The target is a globin from Rhizobium.

Target sequence: MTPAQVERVQDSYSFIFAVGTPFILSFYDKLFEIDPTLRPLFRTDLAAQSEKLLMALTYVVKNLHDANRFLPIAEVIAKRHLTYGVKREDYFKVGQALIQSLDETLDRHFTPETHQAWLAAYTLLAGIMCDAAYGANDHDNQPAP

Starting antibody Fv, numbered sequentially along each chain: VH: QVQLQESGPGLVKPSETLSLTCTVSGFDISKSGIHWVRQAPGKGLEWLGVIVAWGIDKYNTPFTSRLTISVDTSKNQFSLKLSSVTAADTAVYYCARAIMGILDHWGQGTLVTVSS VL: EIVLTQSPDFQSVTPKEKVTITCRASQSIYDALHWYQQKPDQSPKLLIKHASTLMSGIPSRFSGSGSGTDFTLTINSLEAEDAATYYCQQETKHPLTFGQGTKLEIK

Computed backbone of the complex, before any changes:
Amino acid sequence: MTPAQVERVQDSYSFIFAVGTPFILSFYDKLFEIDPTLRPLFRTDLAAQSEKLLMALTYVVKNLHDANRFLPIAEVIAKRHLTYGVKREDYFKVGQALIQSLDETLDRHFTPETHQAWLAAYTLLAGIMCDAAYGANDHDNQPAP
Amino acid sequence: QVQLQESGPGLVKPSETLSLTCTVSGFDISKSGIHWVRQAPGKGLEWLGVIVAWGIDKYNTPFTSRLTISVDTSKNQFSLKLSSVTAADTAVYYCARAIMGILDHWGQGTLVTVSS
Amino acid sequence: EIVLTQSPDFQSVTPKEKVTITCRASQSIYDALHWYQQKPDQSPKLLIKHASTLMSGIPSRFSGSGSGTDFTLTINSLEAEDAATYYCQQETKHPLTFGQGTKLEIK
């Protein structure tokens, strides 16, 4: 990611954080629209859980310039979603849901530049999360040792 | 202590522009959204919109052509302008702070009456 | 937009009684429902977030329950100071919307 892309993600995220629960629930609605089979894998108290997810996302976004700072929390998130039965190919669907939720939440402020910046951030994060959950050589969705 | 205080003219003539200010203190405005909500006399609550300190905003759809919400971070002030007002815009206007979307602190509100 | 319908619109109640107020959403809002109390000439006060989480400083006689489309605010032993109008509010998507209100008066 470029420094300009990091800045765009961090600036737009300030609005996402202020919005809070609607963003998180929009994300899950988009995810379940893309793949309804994922719905039974998640809890029904999603709004009450959204504060924890927002805090974790805030830490990752704040530290996008230094992967060593956000790597531990990204690994925790990845391993938690593995216990829900999330697979390597599901991370592509997560990326789609994330972008659609950002578009809905930011509306006219979701410019092409902001879109590309978030896509770059997600690509970086998803790579780290997949390596933590499945390992670099795991092509069959087996958990990392 | 978190404080929000609305201020404005109290009386506005039909077709003119209603202008309000919300002055805030006791919290980091860079981490908060400010929402505007109004309540017509004897009626329920109506959400108008939200803004953050960097000027990213979102409005309730019926108001997109008439409503402007803005911020001056050097003064810790948020502003609302509603153009082309009618008697239907008579209400108590509130600003409220949001942390992670929760409207946990509200101003006292200011009544604006639209009358000739 | 998500419509919230409260019931009843108005209730005259006796102190020490249990009071139940309902809020129905036009579509699922998970647990993203908040309850506010508004006394005459005052701003709304947040009582409960996320359907059931009581805010700090709110008396334990208040409780909330529900998820999906049907939600309930309960006051287990009504006190005179609880005479107010109560609003539910959804936080699943913008625009944020409120129920029409339930006014409680003391007999």
């Amino acid at each position: 990611m470029t420094p300009a892309q990091v800045e765009r993600v961090q600036d737009s995220y300030s609005f996402i954080f202020a919005v809070g629960t609607p963003f998180i629930l929009s994300f899950y609605d988009k995810l379940f629209e893309i793949d309804p089979t994922l719905r039974p894998l998640f809890r029904t108290d999603l709004a009450a859980q959204s504060e924890k997810l927002l805090m974790a996302l805030t830490y990752v976004v704040k530290n996008l310039h230094d992967a060593n700072r956000f790597l531990p929390i990204a690994e925790v998130i990845a391993k938690r979603h593995l216990t829900y039965g999330v697979k390597r190919e599901d991370y592509f669907k997560v990326g789609q849901a994330l972008i659609q939720s950002l578009d809905e939440t930011l509306d006219r402020h979701f410019t092409p530049e902001t879109h590309q910046a978030w896509l770059a951030a997600y690509t970086l994060l998803a790579g780290i999360m997949c390596d933590a959950a499945y390992g670099a050589n795991d092509h069959d969705n087996q958990p990392a040792p | 202590q978190v404080q929000l205080q609305e201020s404005g003219p109290g009386l506005v003539k039909p077709s003119e522009t209603l202008s309000l200010t919300c002055t805030v203190s006791g919290f980091d405005i860079s981490k908060s959204g400010i929402h505007w909500v109004r309540q017509a006399p004897g009626k329920g609550l109506e959400w108008l919109g939200v803004i953050v300190a960097w000027g990213i905003d979102k409005y309730n759809t019926p108001f997109t052509s008439r409503l402007t919400i803005s911020v001056d971070t050097s003064k810790n002030q948020f502003s609302l302008k509603l153009s082309s007002v009618t008697a239907a815009d008579t209400a108590v206007y509130y600003c409220a702070r949001a942390i992670m979307g929760i409207l946990d602190h509200w101003g006292q509100g200011t009544l604006v009456t639209v009358s000739s | 937009e998500i419509v919230l319908t409260q019931s009843p619109d108005f209730q005259s109640v006796t102190p020490k009684e249990k009071v139940t107020i309902t809020c129905r959403a036009s579509q699922s809002i998970y647990d993203a429902l908040h309850w506010y109390q508004q006394k005459p000439d005052q701003s709304p006060k947040l009582l409960i977030k996320h359907a059931s989480t009581l805010m700090s400083g709110i008396p334990s006689r208040f409780s909330g329950s529900g998820s999906g489309t049907d939600f309930t605010l309960t006051i287990n032993s009504l006190e005179a100071e609880d005479a107010a109008t109560y609003y539910c509010q959804q936080e699943t998507k913008h625009p944020l919307t409120f129920g029409q209100g339930t006014k409680l008066e003391i007999k």

Every structure and effect described here is a computed prediction rather than a measurement.

The first variant carries H to R at light-chain position 50, in CDR-L2. Its predicted binding trails that of the starting design, which remains the running best. The histidine lies against target A47, A48 and E51. Arginine might seem a natural partner for the glutamate, but the variant cannot be placed reliably, so its contacts are unknown.

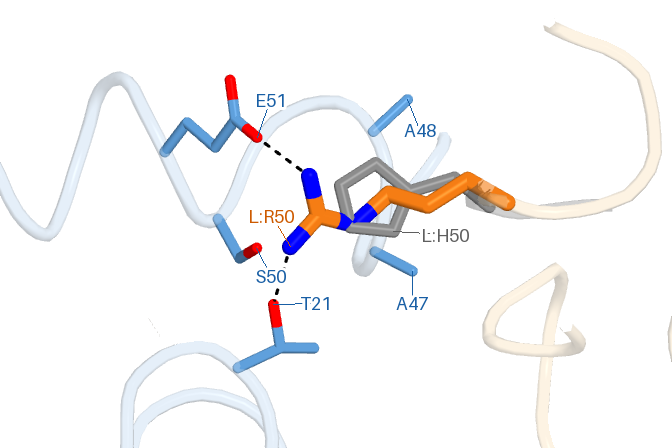
Light-chain H to R at position 50 near target A47, A48 and E51, with the old side chain gray, the new one orange and target residues blue. Throughout, dashed lines are the polar contacts of just the one model drawn; the text goes by what most predictions agree on, which may be fewer bonds.

Combining D to L at light-chain position 31 with H to W at light-chain position 94 renders the binder far less potent in prediction. In CDR-L1, D31 hydrogen-bonds to the backbone of target A47 and A48, while H94 in CDR-L3 rests on target V19. No dependable pose emerges. A leucine side chain cannot make those hydrogen bonds, although either substitution could be responsible.

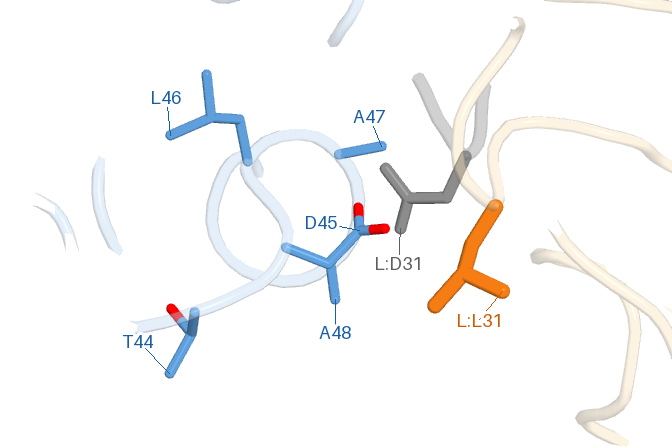
Light-chain D to L at position 31 near target D45, A47 and A48.

When E to A is introduced at light-chain position 91, in CDR-L3, predicted affinity rises. The glutamate sits against target T21 and P22, whereas alanine only grazes these and L25. Light-chain H50 also exchanges packing against target E51 for a hydrogen bond. The benefit may come from removing a charge that has no partner. This variant becomes the running best.

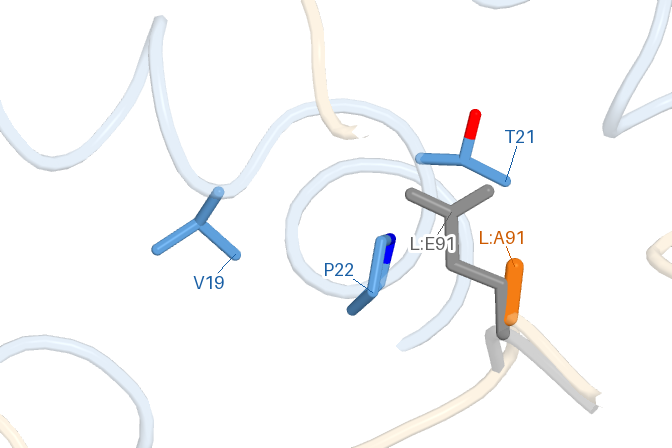
Light-chain E to A at position 91 near target T21 and P22.

For G to M at heavy-chain position 101, in CDR-H3, the computed change in binding is a large decrease. The glycine forms a main-chain hydrogen bond with the backbone of target A18. So close an approach may leave no room for a long side chain, though the variant's structure is too uncertain to confirm this.

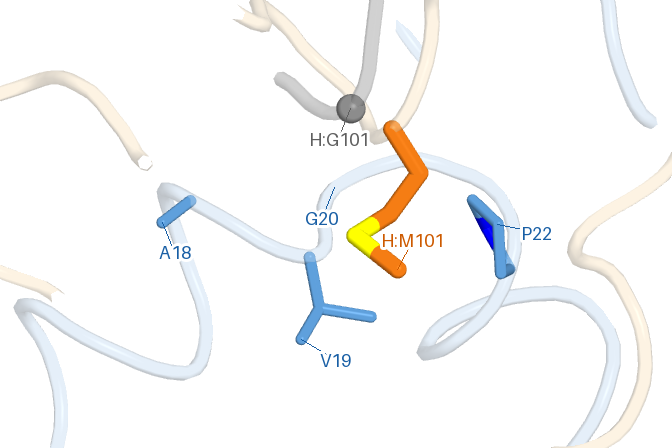
Heavy-chain G to M at position 101 near target A18, V19 and G20.

Modelling estimates that V to W at heavy-chain position 52, in CDR-H2, greatly diminishes binding. The valine makes a nonpolar contact with target F15, and with tryptophan the complex has no trustworthy arrangement. The indole is probably too large for the space.

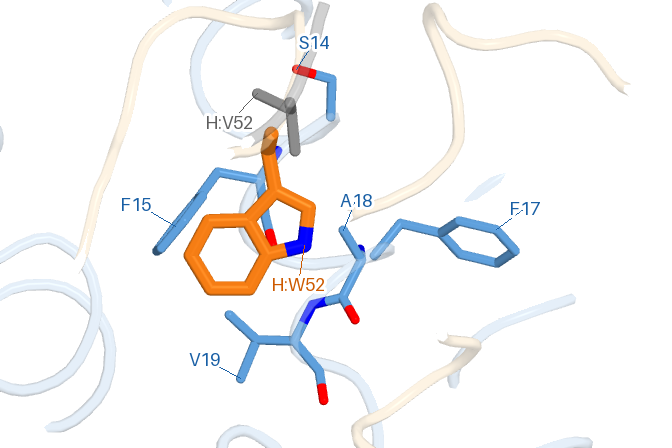
Heavy-chain V to W at position 52, laid onto the earlier design's pose, near target S14, F15 and A18.

The expected effect on affinity of T to K at light-chain position 92, in CDR-L3, is strongly beneficial. Lysine keeps the threonine's contact with target L25 and adds a salt bridge to target D29. Its hydrocarbon stem and charged tip appear well matched to a leucine beside an acid. Heavy-chain K58 also gains contacts with target F15 and the T105 backbone. The substitution is carried forward.

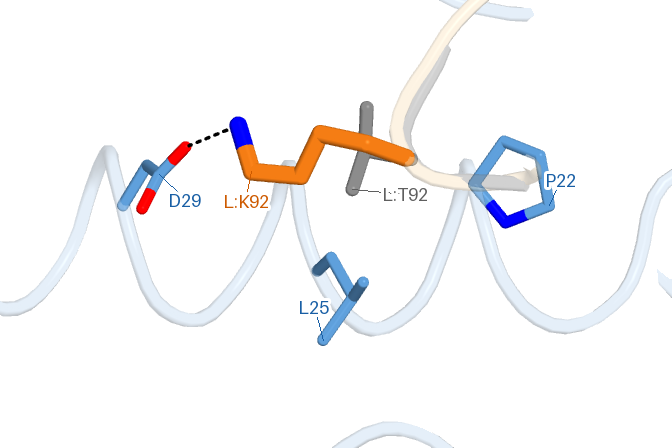
Light-chain T to K at position 92 near target L25 and D29.

Binding by the variant with I to A at heavy-chain position 102, in CDR-H3, is predicted to fall short of the running best. Isoleucine only brushes target E51, and alanine makes no consistent contact. Although the heavy-chain M100 backbone gains a hydrogen bond to target T21, those from heavy-chain G101 to target A18 and light-chain H50 to target E51 disappear. The isoleucine may therefore help position its neighbors.

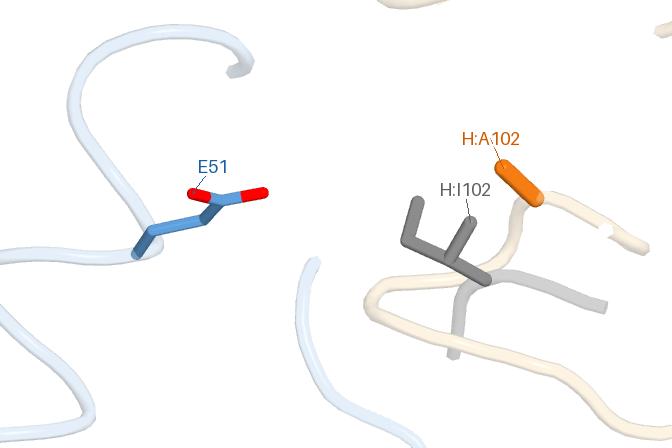
Heavy-chain I to A at position 102 near target E51.

Together, W to Q at heavy-chain position 54 and D to L at heavy-chain position 57, both in CDR-H2, leave the binder's predicted potency about the same. Glutamine hydrogen-bonds to target S14 and meets F15, where tryptophan only skims D11 and S14. Leucine gives up the aspartate's salt bridge to target R108 and hydrogen bonds to H109, lying instead against F15 and V19. Gains and losses may cancel, and neither substitution is kept.

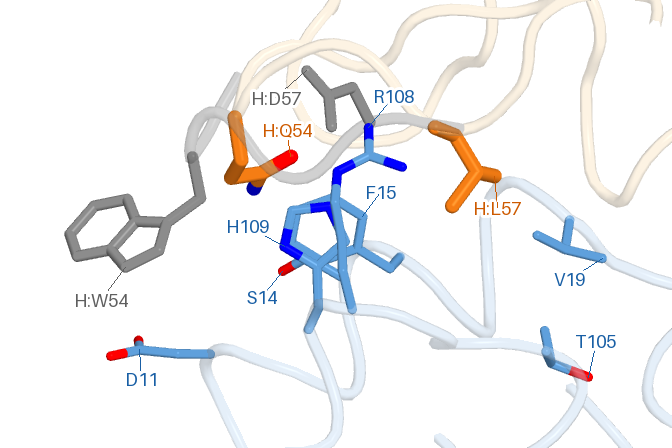
Heavy-chain W to Q at position 54 and D to L at position 57 near target S14, F15, R108 and H109.

When A to Y at light-chain position 32 accompanies H to Y at light-chain position 50, predicted affinity falls sharply. In CDR-L1, Y32 replaces marginal contacts with a hydrogen bond to target T21 and packing against T21, P22 and L25. Light-chain Y50, however, loses the histidine's hold on target A47, A48 and E51. That loss may outweigh the additions, but the two effects cannot be separated.

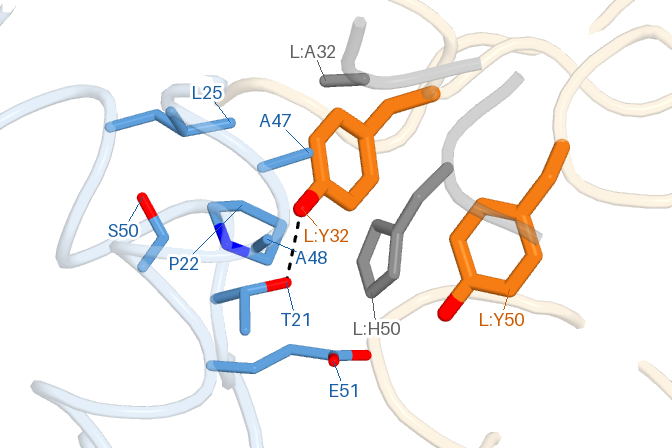
Light-chain A to Y at position 32 and H to Y at position 50 near target T21, L25, A47 and E51.

For K to R at light-chain position 93, in CDR-L3, essentially no change in binding is computed. Both side chains are positive and scarcely reach target P22, consistent with a peripheral role. The running best retains lysine.

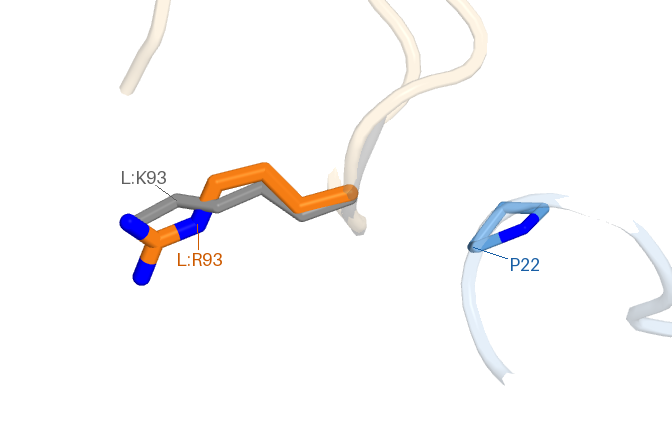
Light-chain K to R at position 93 near target P22.

The substitution H to W at light-chain position 50 is estimated to weaken binding greatly. Tryptophan still lies against target A47 and A48 and also reaches T21, but the hydrogen bond to E51 is gone. Taken with the arginine and tyrosine variants, this suggests a site suited to a compact polar ring.

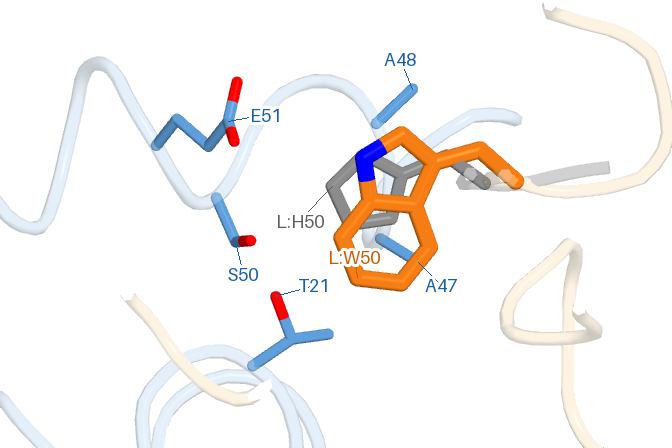
Light-chain H to W at position 50 near target T21, A47, A48 and E51.

The modelled effect on affinity of M to W at heavy-chain position 100, in CDR-H3, is detrimental. Tryptophan keeps the methionine's contacts with target F17, E51, L54 and M55 and adds a main-chain hydrogen bond to F17, while further contacts form elsewhere. The contacts do not explain the decline.

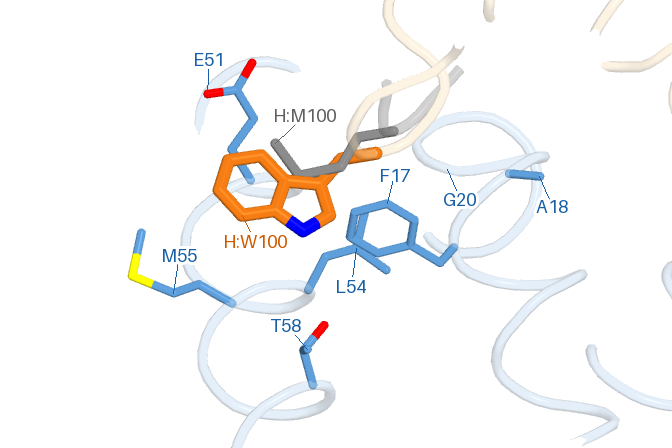
Heavy-chain M to W at position 100 near target F17, E51, L54 and M55.

With K to L at heavy-chain position 58, in CDR-H2, predicted binding trails that of the running best. Leucine preserves the contact with target F15 but cannot donate the lysine's hydrogen bonds to the backbone of target E104 and T105. These residues lie near the end of a helix, where free carbonyls plausibly favor an amino group.

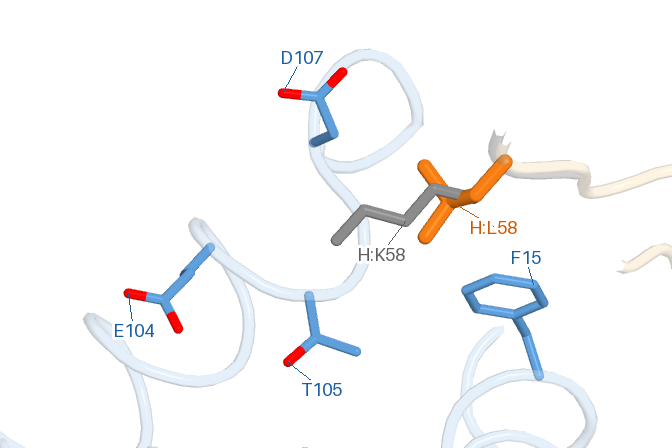
Heavy-chain K to L at position 58 near target F15, E104 and T105.

Pairing G to T at heavy-chain position 33, in CDR-H1, with G to K at heavy-chain position 101 is expected to render the binder far less potent. Both glycines adjoin target A18, the first lightly and the second through its backbone hydrogen bond. The variant cannot be positioned with confidence. Crowding would fit the earlier methionine result at position 101, although the threonine may contribute too.

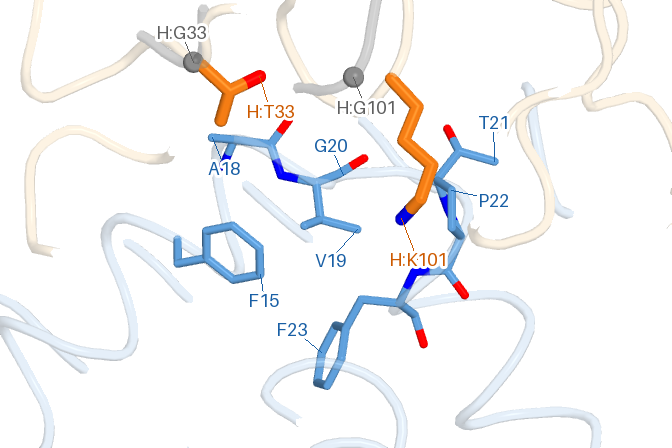
Heavy-chain G to T at position 33 and G to K at position 101, laid onto the earlier design's pose, near target A18, V19 and G20.

When A to T is made at light-chain position 91, predicted affinity drops steeply. Threonine meets target T21 and P22 more fully than alanine does, and heavy-chain M100 gains a backbone hydrogen bond to T21. Light-chain H50, however, loses its hydrogen bond to target E51. That bond is also absent with glutamate at position 91, so a polar side chain here may disturb the neighboring interaction.

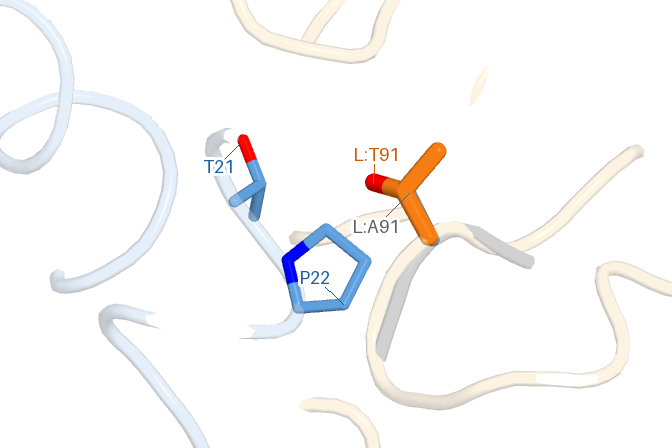
Light-chain A to T at position 91 near target T21 and P22.

For W to N at heavy-chain position 54 together with A to L at light-chain position 91, the computed change in binding is an increase. Asparagine replaces the tryptophan's glancing contacts with hydrogen bonds to target S14 and the D11 backbone. Leucine settles against target T21 and P22 without bringing a polar group, and the bond from light-chain H50 to target E51 survives. Either substitution could supply the gain, and both enter the running best.

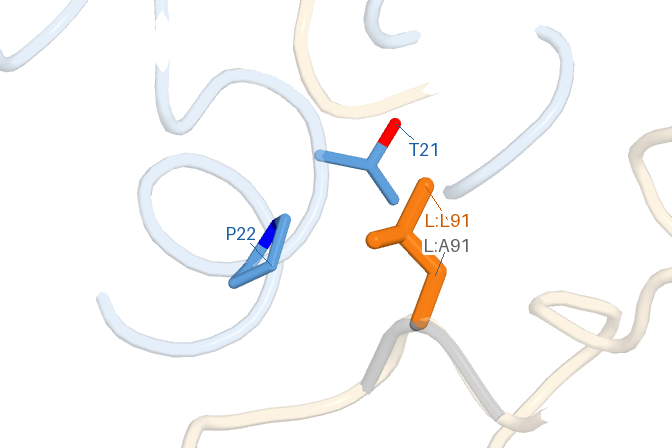
Light-chain A to L at position 91 near target T21 and P22.

The best design overall carries W to N at heavy-chain position 54, E to L at light-chain position 91 and T to K at light-chain position 92. It is predicted to bind far better than the start, and its interface is modelled with confidence.

Final sequence: VH: QVQLQESGPGLVKPSETLSLTCTVSGFDISKSGIHWVRQAPGKGLEWLGVIVANGIDKYNTPFTSRLTISVDTSKNQFSLKLSSVTAADTAVYYCARAIMGILDHWGQGTLVTVSS VL: EIVLTQSPDFQSVTPKEKVTITCRASQSIYDALHWYQQKPDQSPKLLIKHASTLMSGIPSRFSGSGSGTDFTLTINSLEAEDAATYYCQQLKKHPLTFGQGTKLEIK

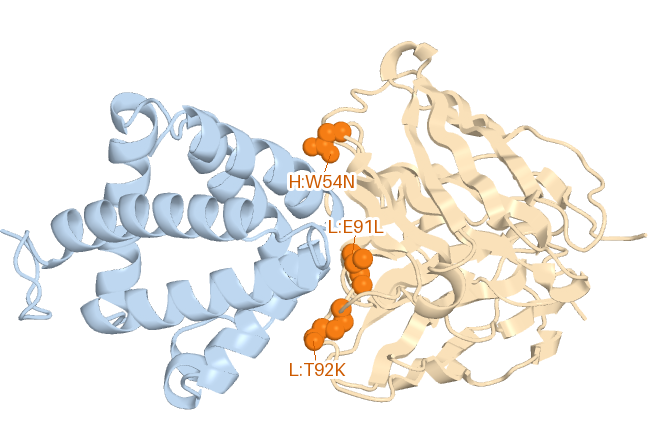
The whole final complex, with the target pale blue, the binder pale orange and side chains that differ from the start as orange spheres.

In the heavy chain, the predictions favor modest nonpolar side chains around target F15, supplied by V50, V52 and I56, and methionine at position 100 against target F17 and L54. Polar contacts border this patch: heavy-chain K58 reaches the backbone of target E104 and T105, and heavy-chain N54 reaches target D11 and S14, although its separate contribution is untested. Heavy-chain D57 pairs with target R108 but may be replaceable.

In the light chain, they favor lysine at position 92 beside target L25 and D29, histidine at 50 beside target E51, a nonpolar residue at 91 beside target T21 and P22, and probably aspartate at 31 along the backbone of target A47 and A48. They disfavor glutamate or threonine at light-chain position 91, larger residues at light-chain position 50, tryptophan at heavy-chain position 52 or 100, long side chains in place of heavy-chain G101, and trimming heavy-chain I102 to alanine. Against this target, matching the local charge and polarity is predicted to serve better than adding bulk alone.